# Minibinder design against a Carnobacteriaceae autolysin

Target autolysin sequence: MKIDKQLLGIKQLPLASKRYIIAHESGNPNNVGPNSLNNELQYMKSNWQNAYVSHWVGGGGRIVQIAQTGLVQWGAGPRANPYAYAQVELARTNDKATFKKDYAAYVWLLRFLADQAGLPKTLNTSGDGIKTHHWVSQQLGGTDHTDPDDYLKSWGISMVQFKKDIQAVLPYQHQVVKGDTLWGLSRTYHTTVSELKRLNHLKTDLIIIGQKLTIK

Starting binder sequence: DDDFDDDDDYRRSRRSSPRTRRRRYLRRAIEYAKFYSEEMKNNPKYTKDQIKKILEFMAEMLAEAL

Here is the predicted structure of the unmutated complex.
């Protein structure tokens, strides 16, 4: 995933500590067209004194960074902002193919930022990690927003599913059995022979019974 | 209703007047000044240079809000 840096150059306060990555959604039902991300970016850049986050996701899997991570942003109220390493906004779309790319990028970015911050890739647990704005409203107060819940649900993504996607346990390992080939395994696990060879540092297509292969 | 609500301000700012936005920014500046005053008092992690930079930022933020 590529992060397009368009930093505002805003002076940002130091964090009190690194505890959270905050997951937001734009909440704008009227901005769902092909320019929705560009529209949200233009607006927030021009109005950052009211609110801003570090990252936006949208426009078919695009990621744009407008503020520094590891410094305070103004996205989730005074009880969360001093502890948020990064905050991520999801722009809306009315296009299913666009949403699939946007959701994949959103999950990827939240997990990437958690790793970068040394935080667990968990969603809405009692400890540190990735938190929705809704969790902040419920658990910390100082804000009353419920994003990203309803927007994700409108695309068939429950909070149970979102938590599962954030907390995905990787890598899976397959133990080679009689009859396995890299081609057969690539079809079984919806990957490629080239990717299996890359993950396992294989120079040839040869695999041996009992060998453990990392699967993505 | 004295909550400092950055995301609520974002959703409303498309309809907010410049005066309303400045008032919210001023309130935010005051809240962060209070927070960092207590944080600096109770948390020895901040160097003197970091404390100076925080205080300068607070002064600039309050001046900009006016």
């Amino acid at each position: 995933m590529k992060i397009d840096k368009q930093l505002l150059g805003i002076k940002q306060l130091p964090l009190a500590s690194k505890r959270y990555i905050i997951a937001h959604e734009s909440g704008n039902p009227n901005n769902v067209g092909p320019n929705s991300l560009n529209n949200e970016l233009q607006y927030m850049k021009s109005n950052w004194q009211n609110a801003y986050v570090s990252h936006w996701v949208g426009g078919g899997g695009r990621i744009v960074q407008i503020a520094q991570t590891g410094l305070v942003q103004w996205g989730a109220g005074p009880r969360a902002n001093p502890y948020a390493y990064a905050q991520v906004e999801l722009a809306r779309t009315n296009d299913k193919a666009t949403f699939k790319k946007d959701y994949a990028a959103y999950v990827w970015l939240l997990r990437f930022l958690a790793d970068q911050a040394g935080l667990p890739k968990t969603l809405n647990t009692s400890g540190d990690g990735i938190k929705t704005h809704h969790w902040v409203s419920q658990q910390l107060g100082g804000t009353d927003h419920t994003d990203p819940d309803d927007y994700l649900k409108s695309w068939g993504i429950s909070m149970v599913q979102f938590k599962k996607d954030i907390q995905a346990v990787l890598p899976y390992q397959h133990q080679v059995v009689k009859g396995d080939t890299l081609w057969g395994l690539s079809r079984t696990y919806h990957t490629t022979v080239s990717e299996l060879k890359r993950l396992n540092h294989l120079k040839t297509d040869l695999i041996i019974i009992g060998q453990k292969l990392t699967i993505k | 209703d004295d909550d400092f609500d950055d995301d609520d301000d974002y959703r409303r700012s498309r309809r907010s007047s410049p005066r309303t936005r400045r008032r919210r920014y001023l309130r935010r500046a005051i809240e962060y000044a209070k927070f960092y005053s207590e944080e600096m008092k109770n948390n020895p992690k901040y160097t003197k240079d970091q404390i100076k930079k925080i205080l300068e930022f607070m002064a600039e933020m309050l001046a900009e809000a006016l």

Every structure and effect described here comes from computation, not measurement.

## Helix 2 and neighbouring positions

The binder with D6V, Y32T and I54W is predicted to underperform the starting design. No reliable binding pose emerges. Originally, binder D6 and Y32 both hydrogen-bond to target N81 and lie against W74, while I54 in helix 3 rests on target P14. Any of the three changes could be responsible.

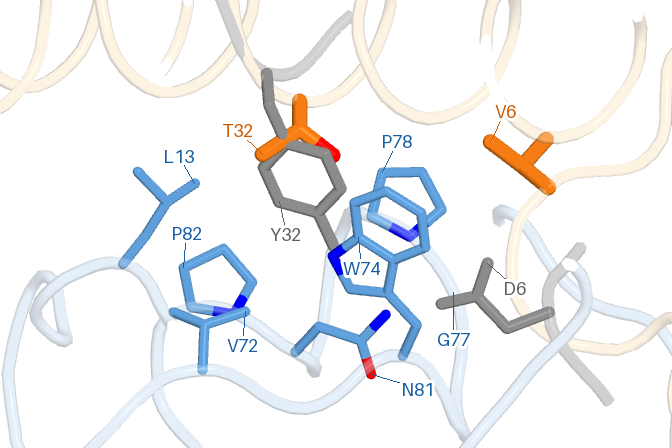
Y32T and D6V near target W74, N81 and P82, with old side chains gray, new ones orange and target residues blue. Here and below, any dashes link polar atoms that lie close in one sampled model; the description keeps to bonds found in a majority of the models.

Once Y25R is in the sequence, predicted affinity is much higher. This helix 2 tyrosine lies against target Q49 and W74. Arginine keeps Q49, gives up W74 and hydrogen-bonds to N50, so a long, flexible donor seems to suit these amide side chains. Binder D8 also gains contact with target G77. Y25R is carried forward.

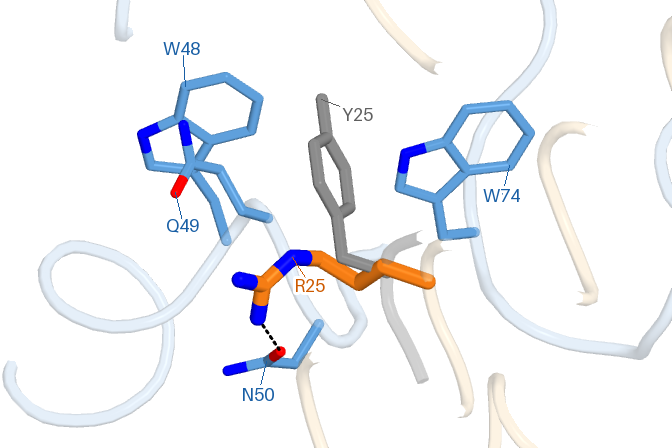
Y25R beside target Q49, N50 and W74.

In the E39Q variant, modelled recognition of the target is far poorer than in the best design so far. The helix 2 glutamate sits against target A16, whereas glutamine only grazes A16 and Y83. That small difference hardly explains the loss, though the missing charge may matter. E39 stays.

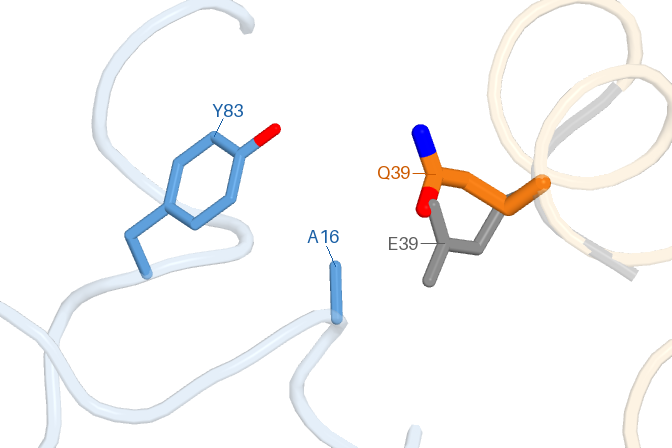
E39Q near target A16 and Y83.

## Helix 1 and the opening loop

Together, Y10L, R11K and I54L greatly weaken predicted binding and are dropped. Binder Y10 in helix 1 hydrogen-bonds to target E40 and nestles against Y43, M44 and W56. Leucine keeps some hydrophobic contact but cannot make those bonds and loses W56, a plausible cost. Lysine at 11 also loosens the contact with target G27, and leucine at 54 keeps target P14 but loses L13.

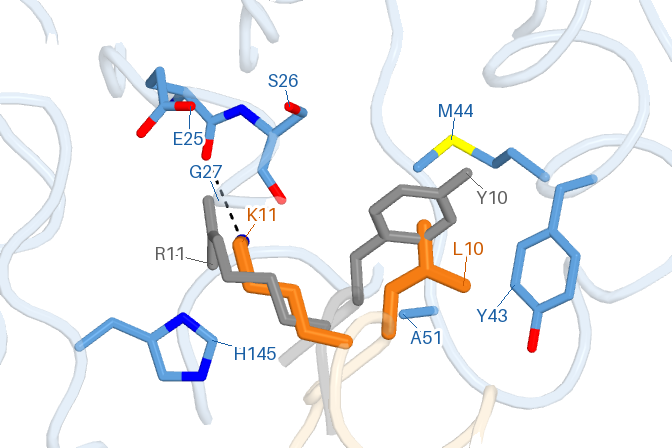
Y10L and R11K among target G27, Y43, M44 and H145.

Introducing D9P and F57L sharply decreases expected affinity, so neither is kept. Binder D9 hydrogen-bonds to target H145, which proline only brushes. In helix 3, leucine at 57 retains target K11 and L13 but loses Q12. The pose shifts and binder D8 loses its hold on target W74, G75 and G77, perhaps because proline constrains the adjoining loop.

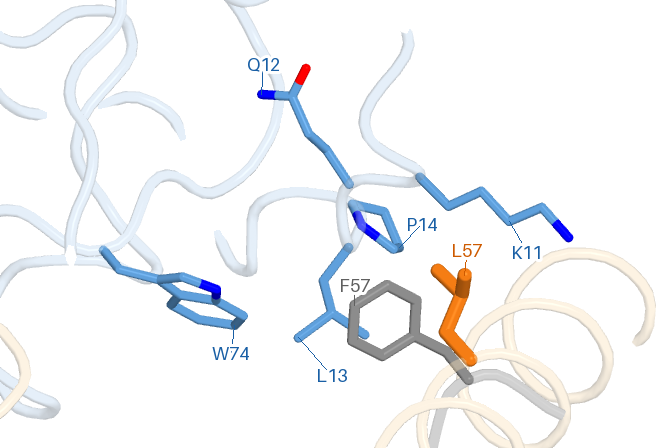
F57L beside target K11, Q12 and L13.

## Aromatic positions and their surroundings

The binder with R12T, F35I and I54M is predicted to fall far short of the best design so far, and has no dependable pose. Threonine cannot form the salt bridge from binder R12 to target D144. Isoleucine replaces a helix 2 ring that covers target A16, P82 and Y83, and methionine alters the side chain against target L13 and P14. Their effects cannot be separated, and all are dropped.

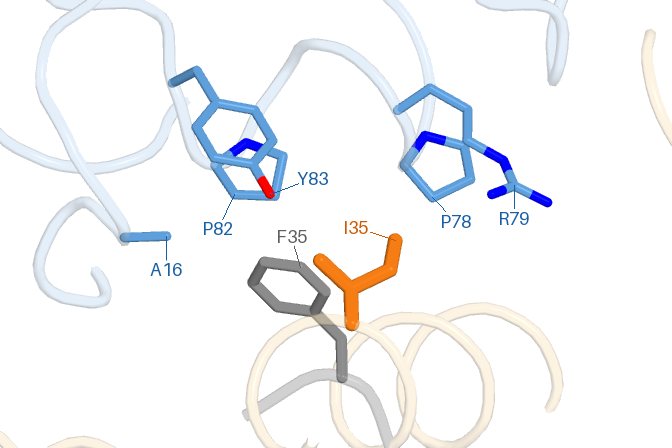
F35I near target A16, P82 and Y83.

With Y36E, Y46F and I54A in the sequence, computed affinity is much lower, and the model cannot place the binder with confidence. Binder Y36 leans on target L13 and hydrogen-bonds to the P14 backbone, I54 covers both residues, and Y46 in a loop only skims L15 and A16. Adding charge and removing bulk at this nonpolar patch probably both hurt. None is kept.

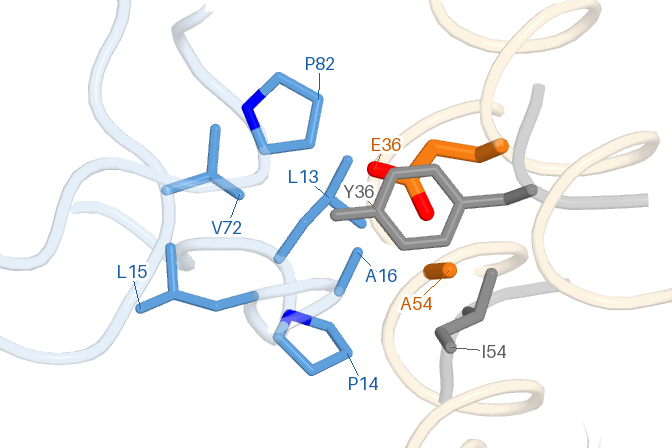
Y36E and I54A near target L13, P14 and L15.

In the F4D variant, predicted recognition is poorer than in the best design so far. Neither side chain at this loop position touches the target consistently, so contacts offer no explanation. Another negative charge in an acidic loop near target D144 may be unfavourable. F4 stays.

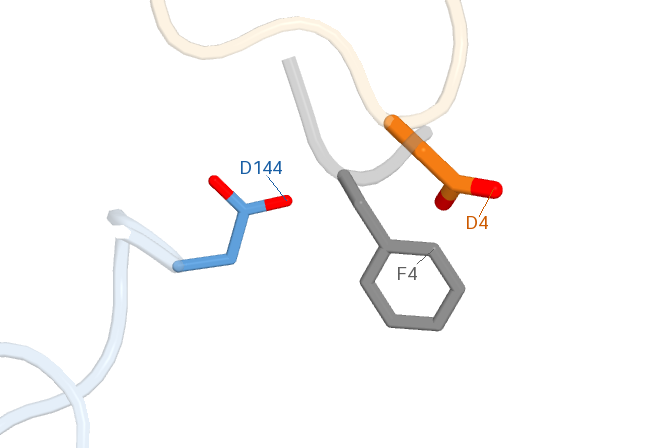
F4D with target D144.

F57W weakens modelled binding and is dropped. The binder's phenylalanine spans target K11, Q12 and L13, whereas tryptophan keeps only L13. Elsewhere, binder R11 gains a hydrogen bond to target H145 and D8 loses G77. The larger ring may fit poorly here and nudge the rest of the interface.

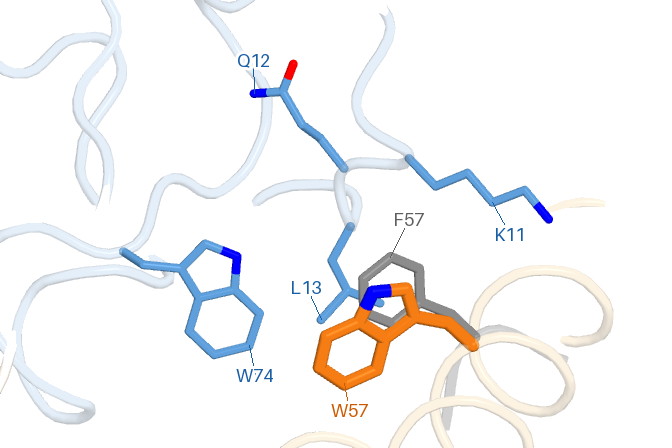
F57W beside target K11, Q12 and L13.

Introducing Y32A greatly decreases predicted affinity and leaves no trustworthy pose. The binder's tyrosine fits against target W74, P78 and P82 and hydrogen-bonds to N81. Aromatic rings pair well with proline and tryptophan, and alanine offers neither ring nor hydroxyl. This lone change suggests that Y32 is an anchor, and it stays.

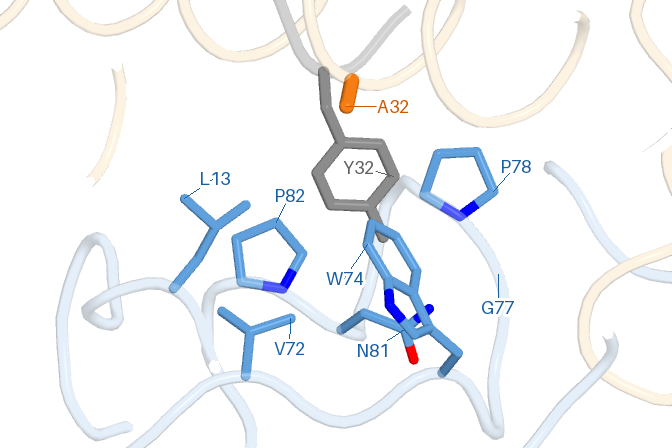
Y32A among target W74, P78, N81 and P82.

The binder with F4V, F35S and Y36L is expected to underperform the best design so far. Valine at 4 just reaches target G142 and T143. Serine at 35 keeps target P82 and Y83 and hydrogen-bonds to the latter, but loses A16. Leucine at 36 gives up target L13 and the bond to P14, and binder D8 and Y32 both leave target W74. The new contacts apparently fail to offset the lost packing, and the changes are dropped.

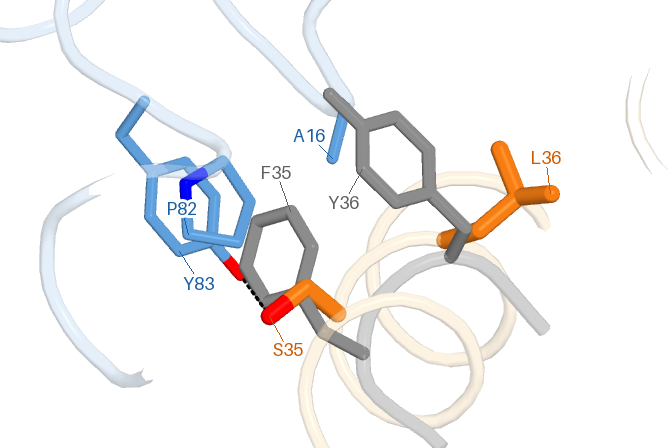
F35S and Y36L near target A16, P82 and Y83, with the old binder laid onto the new pose.

Once R21Y and F57E are in the sequence, predicted affinity is far lower, with no convincing pose. Binder R21 in helix 2 normally rests on target N50, and F57 on target K11, Q12 and L13. A carboxylate beside that leucine is a likely liability, although R21Y could contribute. Neither is kept.

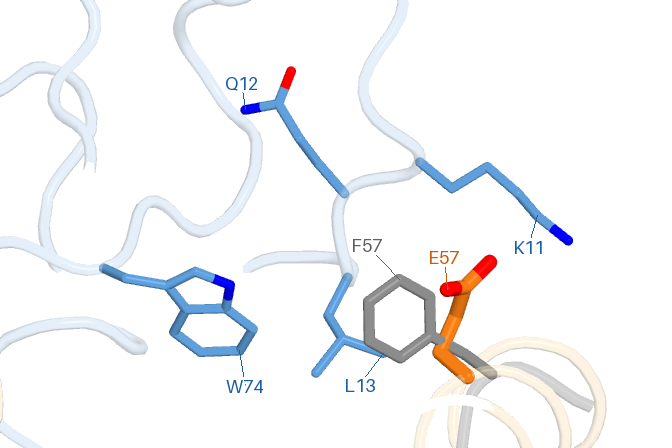
F57E near target K11, Q12 and L13.

## The opening loop and helix 3

In the variant with D7V, E39G and F57L, modelled recognition is far poorer than in the best design so far. Binder position 7 grazes target N50 either way, and leucine at 57 again loses target Q12. Glycine at 39 abandons target A16, and binder K45 loses its hydrogen bond to that residue's backbone. Glycine may also loosen helix 2. The result fits a need for E39 without isolating it, and all three are dropped.

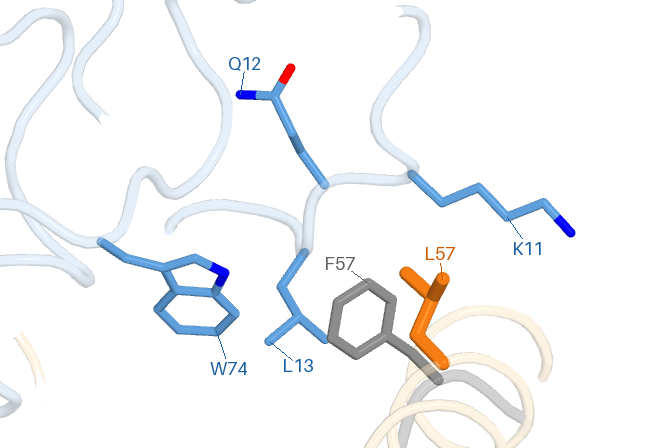
F57L near target K11, Q12 and L13.

Together, D5K and M58I strengthen predicted binding. Binder D5 has no lasting target contact, while lysine lightly touches target G142, T143 and D144. In helix 3, isoleucine gives up the contact of M58 with target L13, and elsewhere binder Y10 gains target A51. Reversing the charge near D144 is a plausible benefit, though neither change is tested alone. Both are carried forward.

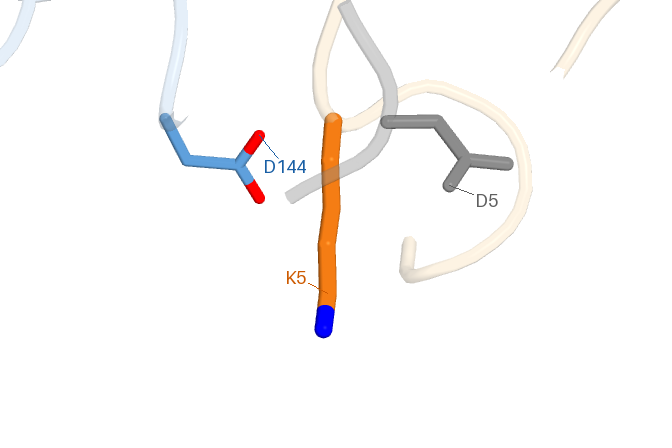
D5K with target D144.

Introducing S13L, R21L and F57V increases expected affinity over the best design so far. In helix 1, serine only skims target Y43 and N50, whereas leucine settles against Y43, N47 and N50. Leucine at 21 keeps the N50 contact, and valine at 57 keeps only target L13. Binder R14 trades its salt bridge with target E40 for a backbone hydrogen bond to Y43. Fuller packing at 13 may explain the gain, but the credit cannot be divided. All three are kept.

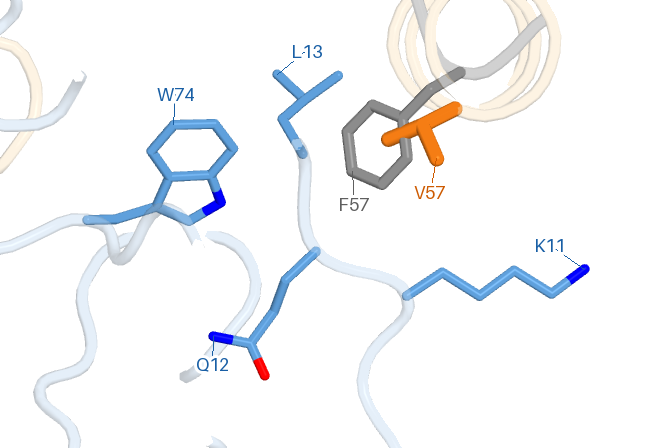
F57V beside target K11, Q12 and L13.

## What the target wants

The best design overall carries D5K, S13L, R21L, Y25R, F57V and M58I. It is predicted to bind far better than the start, with a confidently modelled interface.

Final binder sequence: DDDFKDDDDYRRLRRSSPRTLRRRRLRRAIEYAKFYSEEMKNNPKYTKDQIKKILEVIAEMLAEAL

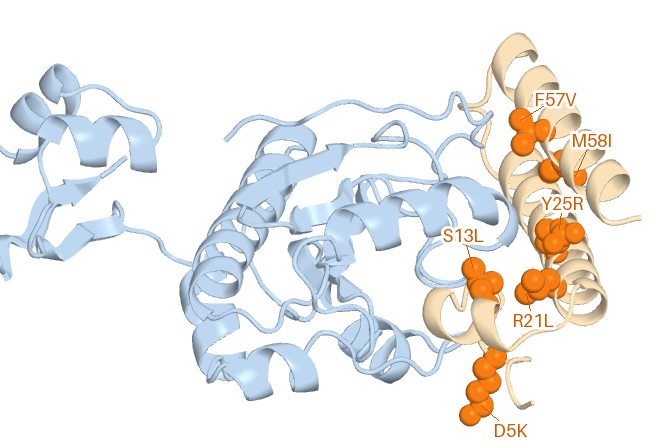
The final complex, with the target pale blue, the binder pale orange and side chains that differ from the start as orange spheres.

The predictions favor tyrosine at binder position 32 against target W74, P78 and N81, arginine at 25 to hydrogen-bond with target N50, and glutamate at 39 beside target A16. Single changes support each of these.

Combined changes and modelled contacts suggest the rest. The predictions favor keeping binder Y10 against target E40, Y43 and W56, with leucine at 13 on target Y43. Binder F35, Y36 and I54 supply rings and hydrophobic bulk to the patch formed by target L13, P14, A16, P82 and Y83. Binder D8 hydrogen-bonds to the target backbone from G75 to G77, and D9 to H145, while binder R11 and R12 pair with target D147 and D144. Lysine at binder position 5 may suit the same acidic region.

The predictions disfavor shrinking binder Y32, neutralizing E39 and putting aspartate at 4. At 57, valine appears acceptable and tryptophan is disfavored, while leucine and glutamate occur only in combinations predicted to bind much worse.